Designing a minibinder against a Desulfovibrio phage tail assembly chaperone-like protein

The surface in question is a patch of strands and adjoining loops, with both charged and nonpolar side chains, on a phage tail assembly chaperone-like domain-containing protein from Desulfovibrio. The binder is a helical protein of 64 residues. All structures here are predicted, and every effect on binding is judged from those models rather than measured.

Target sequence: MSCHVLLNAAGEIDMWDAQPFPGSVEVDYEVVRGWDGRLYKAGEEPTRPAEAIFEVLRASRDVRLAATDKYMLADYPISEGYLAQVKAYRATLRALPEQPGAPWDGGGEATPWPDTPDILQTEQSCA

Starting binder: SSLEEKIEEIVREAYENGGDPHEAFKRLRELIKEYGADNEEEDKILSLFRRKMREYEKEMEARQ

Folding the sequences together gives this model.
């Protein structure tokens, strides 16, 4: 695969394409976009600061918690079994940022999300 | 579109001013910032810019 880049005076990658374009030079590496939105040679992209990844993890966790808030109302019609599942799920979510290895990928596929409770899956299936 | 027209203007002015792709890119970056593009929109804008640059270069060569 061909990779053609426009490099600025500092050697930073301004843009790239599989085909040549005016000002471009052919390179033997792949280009990736870093967390900061800038372009890097694959393998040279900066590591996202852990604090920023924790912020994203907590925000994603809070969305999942909020989806279960209604089940915690005293008069919500829910079986004791389903409520126990919801409570366990919420406890696991609240503990997630404290687990070894956190914050993983900040709420993506590498994040060890607990299984969603049955009542939540049932309601998501109903239109 | 207004964005496409602005991209074409940047390309045309770059060639009229000596064809410096780095200067054209600086102006394009200011446009992307003003537009408020997310990463996906930025990629589309950059792809369109490169296409216009190639088209304009061929047009100028054909006129010689």
């Amino acid at each position: 695969m061909s990779c053609h880049v426009l490099l600025n005076a500092a050697g930073e990658i301004d843009m790239w394409d599989a085909q040549p374009f005016p000002g471009s030079v052919e390179v033997d590496y792949e280009v990736v976009r870093g967390w900061d939105g800038r372009l890097y040679k694959a393998g040279e992209e900066p590591t996202r600061p852990a604090e920023a990844i924790f912020e994203v993890l907590r925000a994603s966790r809070d969305v999942r918690l909020a989806a279960t808030d209604k089940y915690m109302l005293a008069d919500y019609p829910i079986s004791e079994g389903y409520l126990a599942q919801v409570k366990a799920y919420r406890a696991t979510l609240r503990a997630l940022p404290e687990q070894p290895g956190a914050p993983w990928d900040g709420g993506g596929e590498a994040t060890p999300w607990p299984d969603t409770p049955d009542i939540l899956q049932t309601e998501q299936s109903c239109a | 579109s207004s964005l496409e027209e602005k991209i074409e203007e940047i390309v045309r002015e770059a060639y009229e001013n000596g064809g410096d792709p780095h200067e054209a890119f600086k102006r394009l970056r200011e446009l992307i910032k003003e537009y408020g593009a997310d990463n996906e929109e930025e990629d589309k804008i950059l792809s369109l810019f490169r296409r216009k640059m190639r088209e304009y270069e061929k047009e100028m060569e054909a006129r010689q």

Each variant is made from the best design so far, called the parent sequence, and compared with it. Mutations are always in the binder. The first parent sequence is the starting binder, which the models cannot place reliably on the target.

1. What happens when p.His22Phe in helix 2 is combined with p.Arg54Gln in helix 3? The variant scores below the parent sequence. One position becomes more hydrophobic and the other loses its positive charge, but neither design settles on the target, so there are no dependable contacts to explain the difference.

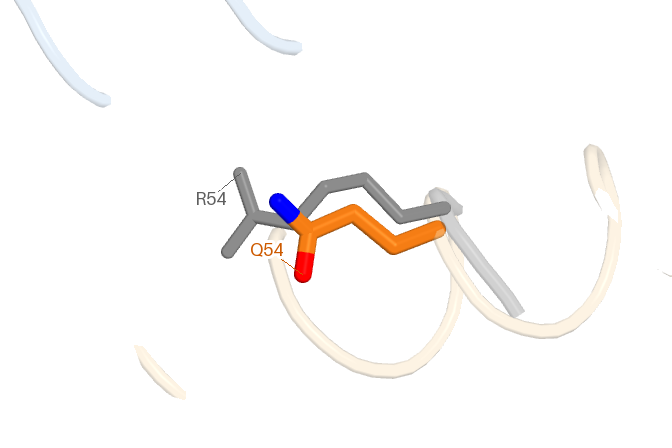
The p.Arg54Gln site, with the old binder laid onto the new pose and no target residue near enough to draw; in all close-ups the old side chain is gray, the new one orange and target residues blue. The close-ups each come from a single predicted structure, whose polar contacts are dashed; the text counts only contacts that most of the models share.

2. What does a larger aromatic side chain do in helix 2, with p.Phe25Trp? Predicted binding is weaker. The binder's position remains uncertain with either ring, which leaves the cause open.

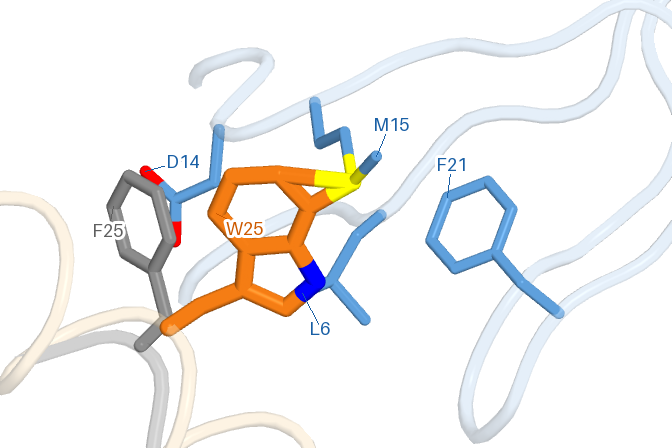
The p.Phe25Trp site with target Leu6, Asp14, Met15 and Phe21.

3. How does p.Glu42Gly in helix 3 fare? It is expected to be a weaker binder. Glycine removes a negative charge and tends to destabilize helices, but with no reliable placement before or after, either explanation is only a possibility.

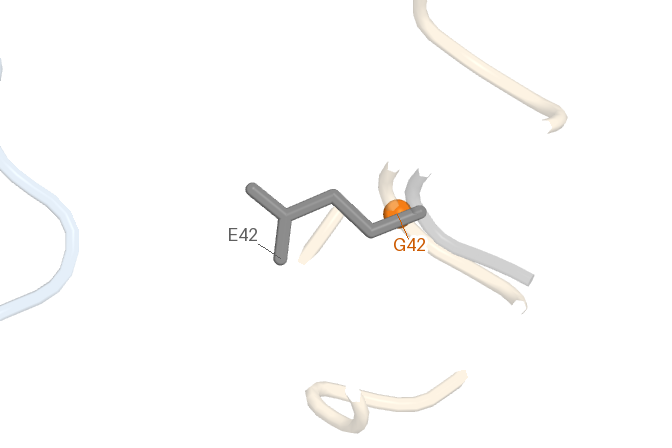
The p.Glu42Gly site, with the old binder laid onto the new pose and no target residue near enough to draw.

4. What comes of pairing p.Phe25Met with p.Arg54Lys? This variant scores below the parent sequence. The mutations preserve nonpolar character in helix 2 and positive charge in helix 3, and still no convincing complex forms.

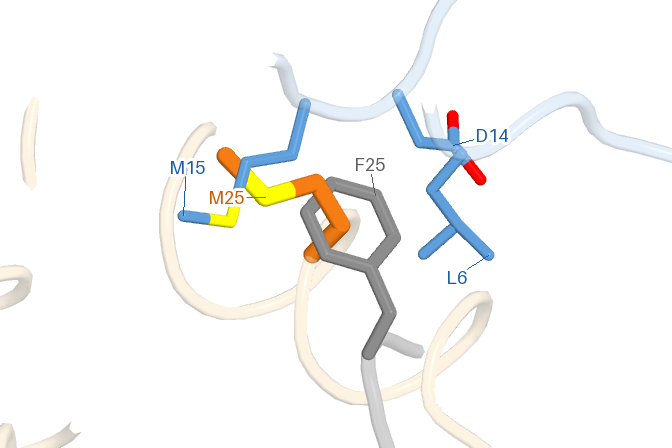
The p.Phe25Met site with target Leu6, Asp14 and Met15.

5. And if the same positions take p.Phe25Lys and p.Arg54Gln? Predicted binding is again weaker. A positive charge effectively moves from helix 3 to helix 2, and the binding mode stays unresolved. The starting binder remains the parent sequence.

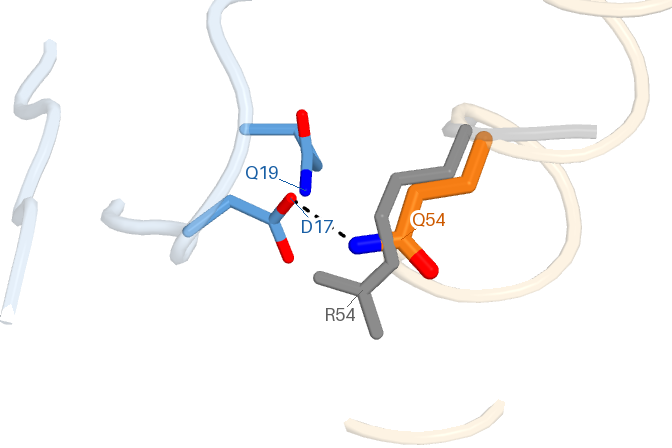
The p.Arg54Gln site, with the old binder laid onto the new pose, beside target Asp17 and Gln19.

6. What follows from p.Leu46Lys in helix 3? The modelled interface improves greatly. The binder now takes a well-defined position, in which Lys46 hydrogen-bonds to the backbone of target Asp14 and rests against target Met15. Lysine probably suits this strand because its carbon chain can pack as leucine might, while its amino tip offers a hydrogen bond that leucine cannot. This variant becomes the parent sequence.

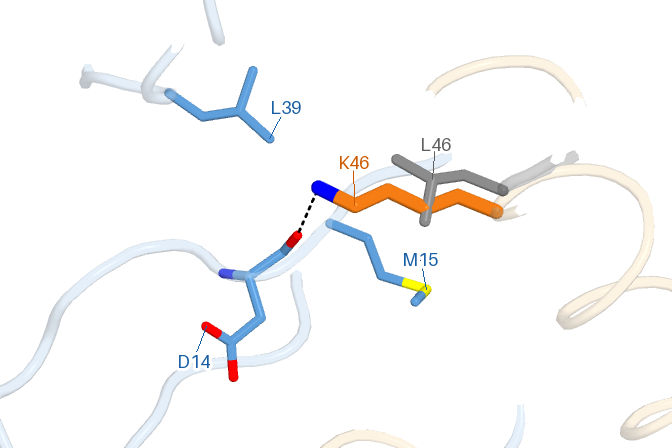
The p.Leu46Lys site with target Asp14, Met15 and Leu39.

7. What is the effect of p.His22Gln in helix 2 with p.Asn39Tyr in helix 3? The variant is expected to be a weaker binder. Binder His22 both packs against target Leu6 and hydrogen-bonds to the backbone of target Leu7, whereas glutamine keeps only the hydrogen bond. Tyr39 retains the asparagine's contact with target Arg33 and also reaches target Gly37. Losing the histidine ring's packing may outweigh that gain, though the two mutations cannot be judged separately.

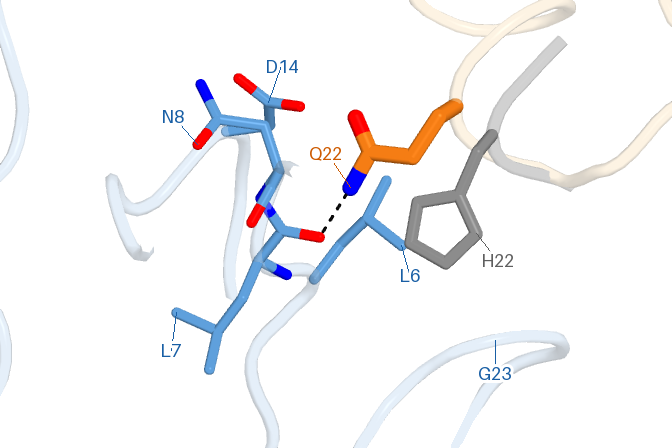
The p.His22Gln site with target Leu6, Leu7, Asn8, Asp14 and Gly23.

8. How do p.Asn39Gln and p.Arg54Tyr, both in helix 3, play out? Predicted binding is far weaker, and the binder no longer docks reliably. In the parent sequence, Asn39 touches target Arg33, while Arg54 forms a salt bridge with target Asp17, hydrogen-bonds to the backbone of target Gln19 and Pro20, and lies against target Phe21. Tyrosine has neither arginine's charge nor its spread of hydrogen-bond donors, making it the likelier cause, although the glutamine may contribute.

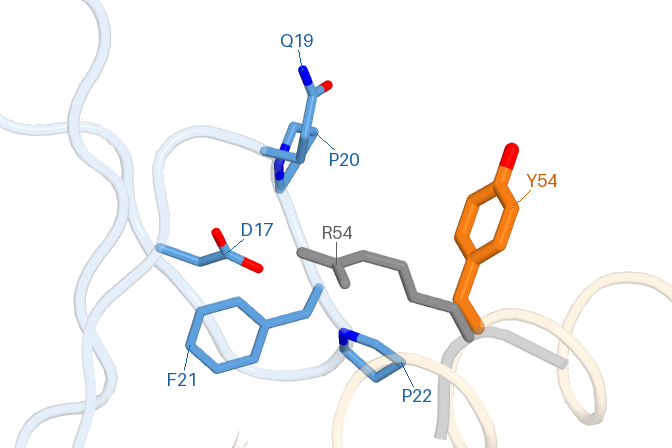
The p.Arg54Tyr site with target Asp17, Gln19, Pro20, Phe21 and Pro22.

9. What about p.Pro21Val in helix 2 together with p.Lys46Gln? The modelled interface deteriorates. Binder Pro21 sits against target Pro22 and Gly23, and valine trades the Gly23 contact for target Leu6. Gln46 still touches target Met15 but lacks lysine's hydrogen bond to the target Asp14 backbone. Binder His22 also loses its bond to target Leu7, while binder Glu42 gains a salt bridge with target Arg33. The lost backbone bonds plausibly matter more than the new bridge.

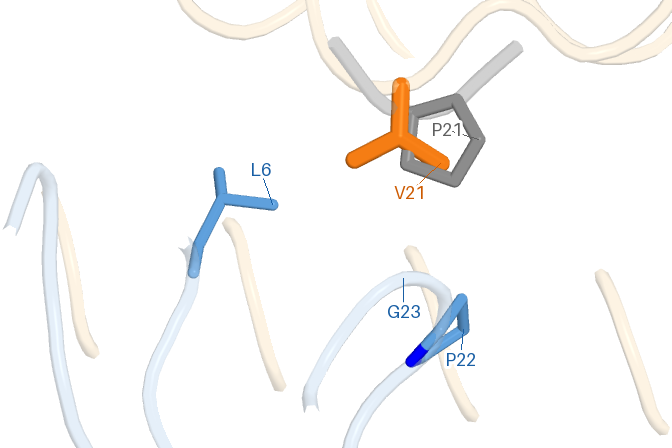
The p.Pro21Val site with target Leu6, Pro22 and Gly23.

10. What does p.Met53Leu in helix 3 change? The variant scores about level with the parent sequence. Methionine and leucine both pack against target Pro22, suggesting that either nonpolar side chain serves beside this loop. The parent sequence keeps Met53.

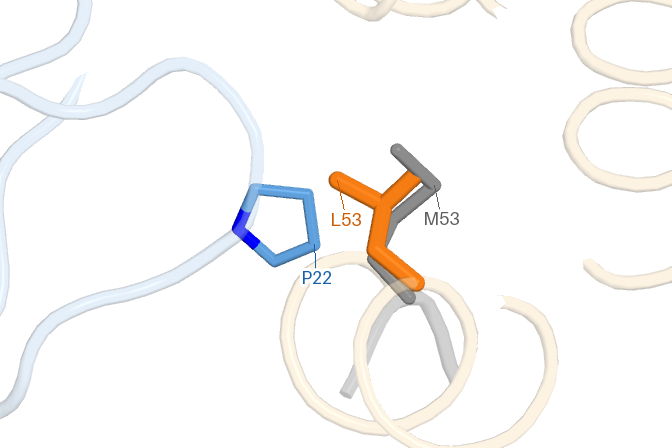
The p.Met53Leu site with target Pro22.

11. Where do p.Lys6Gln in helix 1 and p.Phe25Ala in helix 2 lead? Predicted binding is stronger. Binder position 6 has no lasting contact with the target in either form. Phe25 packs against target Leu6, Asp14 and Met15, which alanine only grazes, and binder Lys46 gains a salt bridge with that aspartate. Removing the ring may give neighboring side chains room to settle, but the share due to Gln6 is unknown. Both mutations are carried forward.

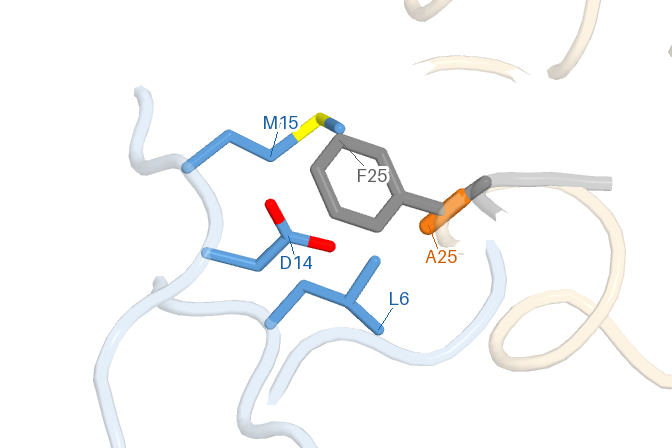
The p.Phe25Ala site with target Leu6, Asp14 and Met15.

12. How does helix 2 respond to p.Lys26Glu with p.Arg29Lys? The variant scores above the parent sequence. Lys29 keeps the arginine's packing and salt bridge with target Asp14. Position 26, previously without a steady contact, now puts a negative charge near that same aspartate, and binder Lys46 loses its salt bridge to it. Those shifts would ordinarily be unfavorable, so the contacts do not explain the gain. Both mutations enter the parent sequence.

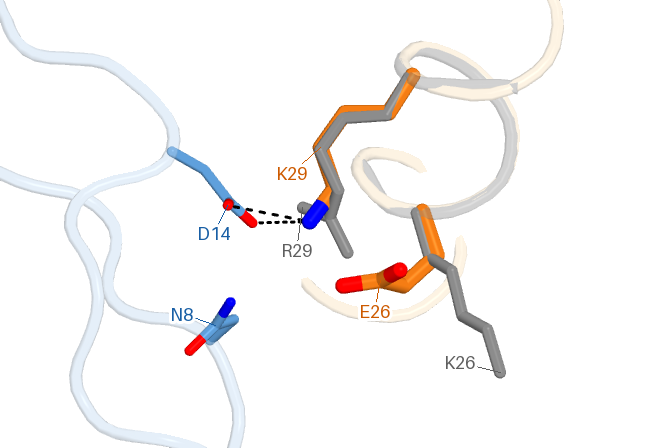
The p.Arg29Lys and p.Lys26Glu sites with target Asn8 and Asp14.

13. What results from p.Glu42Gln and p.Phe49Ala in helix 3? The modelled interface deteriorates sharply, leaving the binder without a dependable position. In the parent sequence, Glu42 forms a salt bridge with target Arg33 and Phe49 packs on target Met15. Glutamine removes the charge and alanine the ring, so either loss, or both, could be responsible.

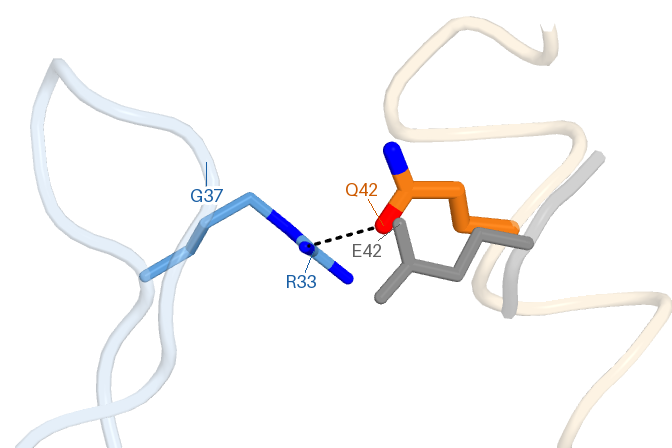
The p.Glu42Gln site with target Arg33 and Gly37.

14. How does p.Pro21Arg fare alongside p.Arg54Lys? The variant is expected to be a much weaker binder, and its placement becomes uncertain. A long, charged side chain replaces the compact proline that meets target Pro22 and Gly23. Lysine keeps the charge at binder position 54, but may be unable to engage target Asp17 and the nearby loop backbone together as arginine does. Neither effect is isolated here.

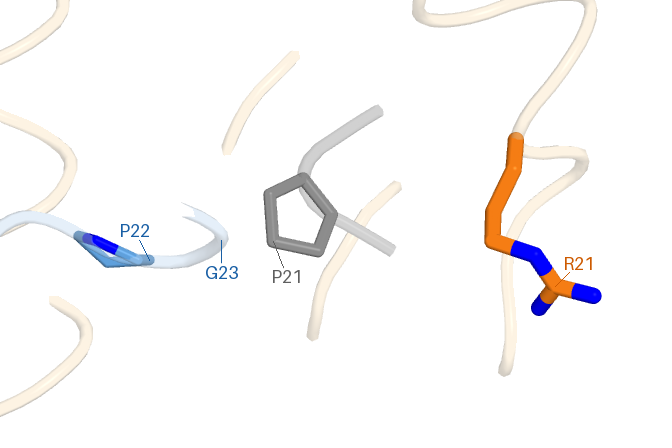
The p.Pro21Arg site, with the variant laid onto the earlier design's pose, beside target Pro22 and Gly23.

15. What do p.Ala25Lys and p.Glu26Gln do in helix 2? Predicted binding is much weaker. Lys25 packs against target Leu6, Asp14 and Met15 and forms a salt bridge with Asp14, while Gln26 removes the like charge near that aspartate. These look like gains, but binder Lys29 stops packing on target Asp14, and binder Glu42 loses its bridge to target Arg33. A long side chain at position 25 may crowd the interface, consistent with the other variants at this position, though losing Glu26 could also matter.

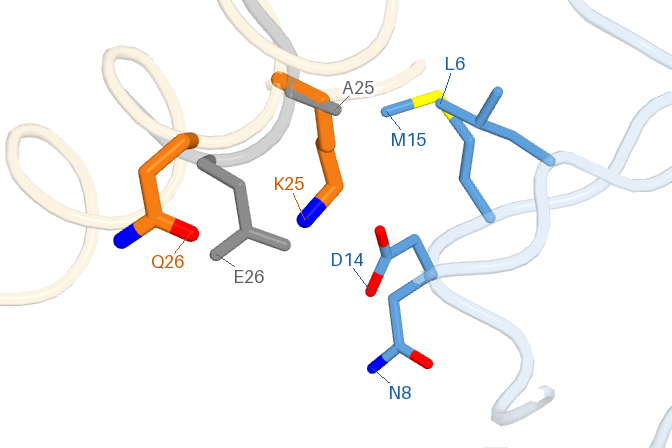
The p.Ala25Lys and p.Glu26Gln sites with target Leu6, Asn8, Asp14 and Met15.

16. What happens with p.Glu57Ala in helix 3? Predicted binding is essentially unchanged. Glutamate rests against target Pro22 and alanine only brushes it, so this contact appears to contribute little. The parent sequence keeps Glu57.

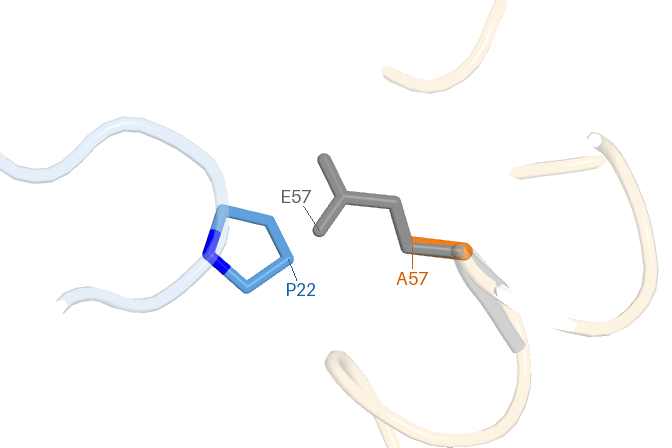
The p.Glu57Ala site with target Pro22.

The best design overall is variant 12, carrying p.Lys6Gln, p.Phe25Ala, p.Lys26Glu, p.Arg29Lys and p.Leu46Lys. It has a confidently modelled interface and is expected to be a far stronger binder than the starting design.

Final binder: SSLEEQIEEIVREAYENGGDPHEAAERLKELIKEYGADNEEEDKIKSLFRRKMREYEKEMEARQ

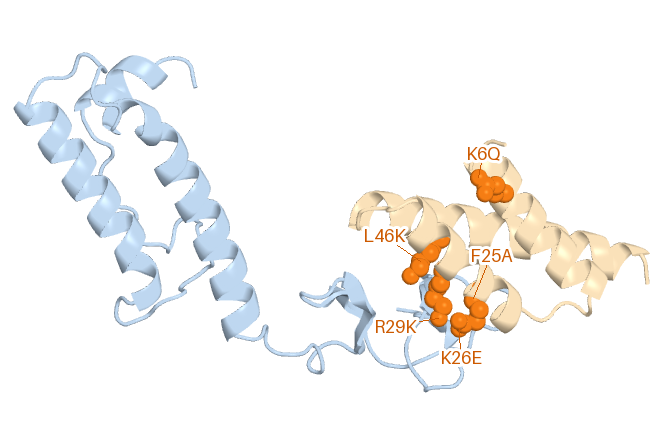
The whole final complex, with the target pale blue, the binder pale orange and side chains that differ from the start as orange spheres.

The predictions favor a binder whose helices 2 and 3 combine matched charges, backbone hydrogen bonds and nonpolar packing. The clearest preference is for lysine at binder position 46, reaching the backbone of target Asp14 while lying against target Met15. In the best model, binder Lys29 pairs with target Asp14, binder Arg50 and Arg54 with target Asp17, and binder Glu42 and Asp43 with target Arg33. Arg54 also bonds to the target's loop backbone, and binder His22 to the backbone of target Leu7. Binder Phe49 covers target Met15, and binder Pro21 and Met53 meet target Pro22. Arg50 and Asp43 are never varied, and most of the other preferences rest on paired mutations.

The models tolerate leucine at binder position 53 and alanine at 57, and they lean toward a small side chain at 25. They argue against long or bulky residues there, even one that adds a salt bridge, and against replacing Pro21, His22, Glu42, Lys46, Phe49 or Arg54.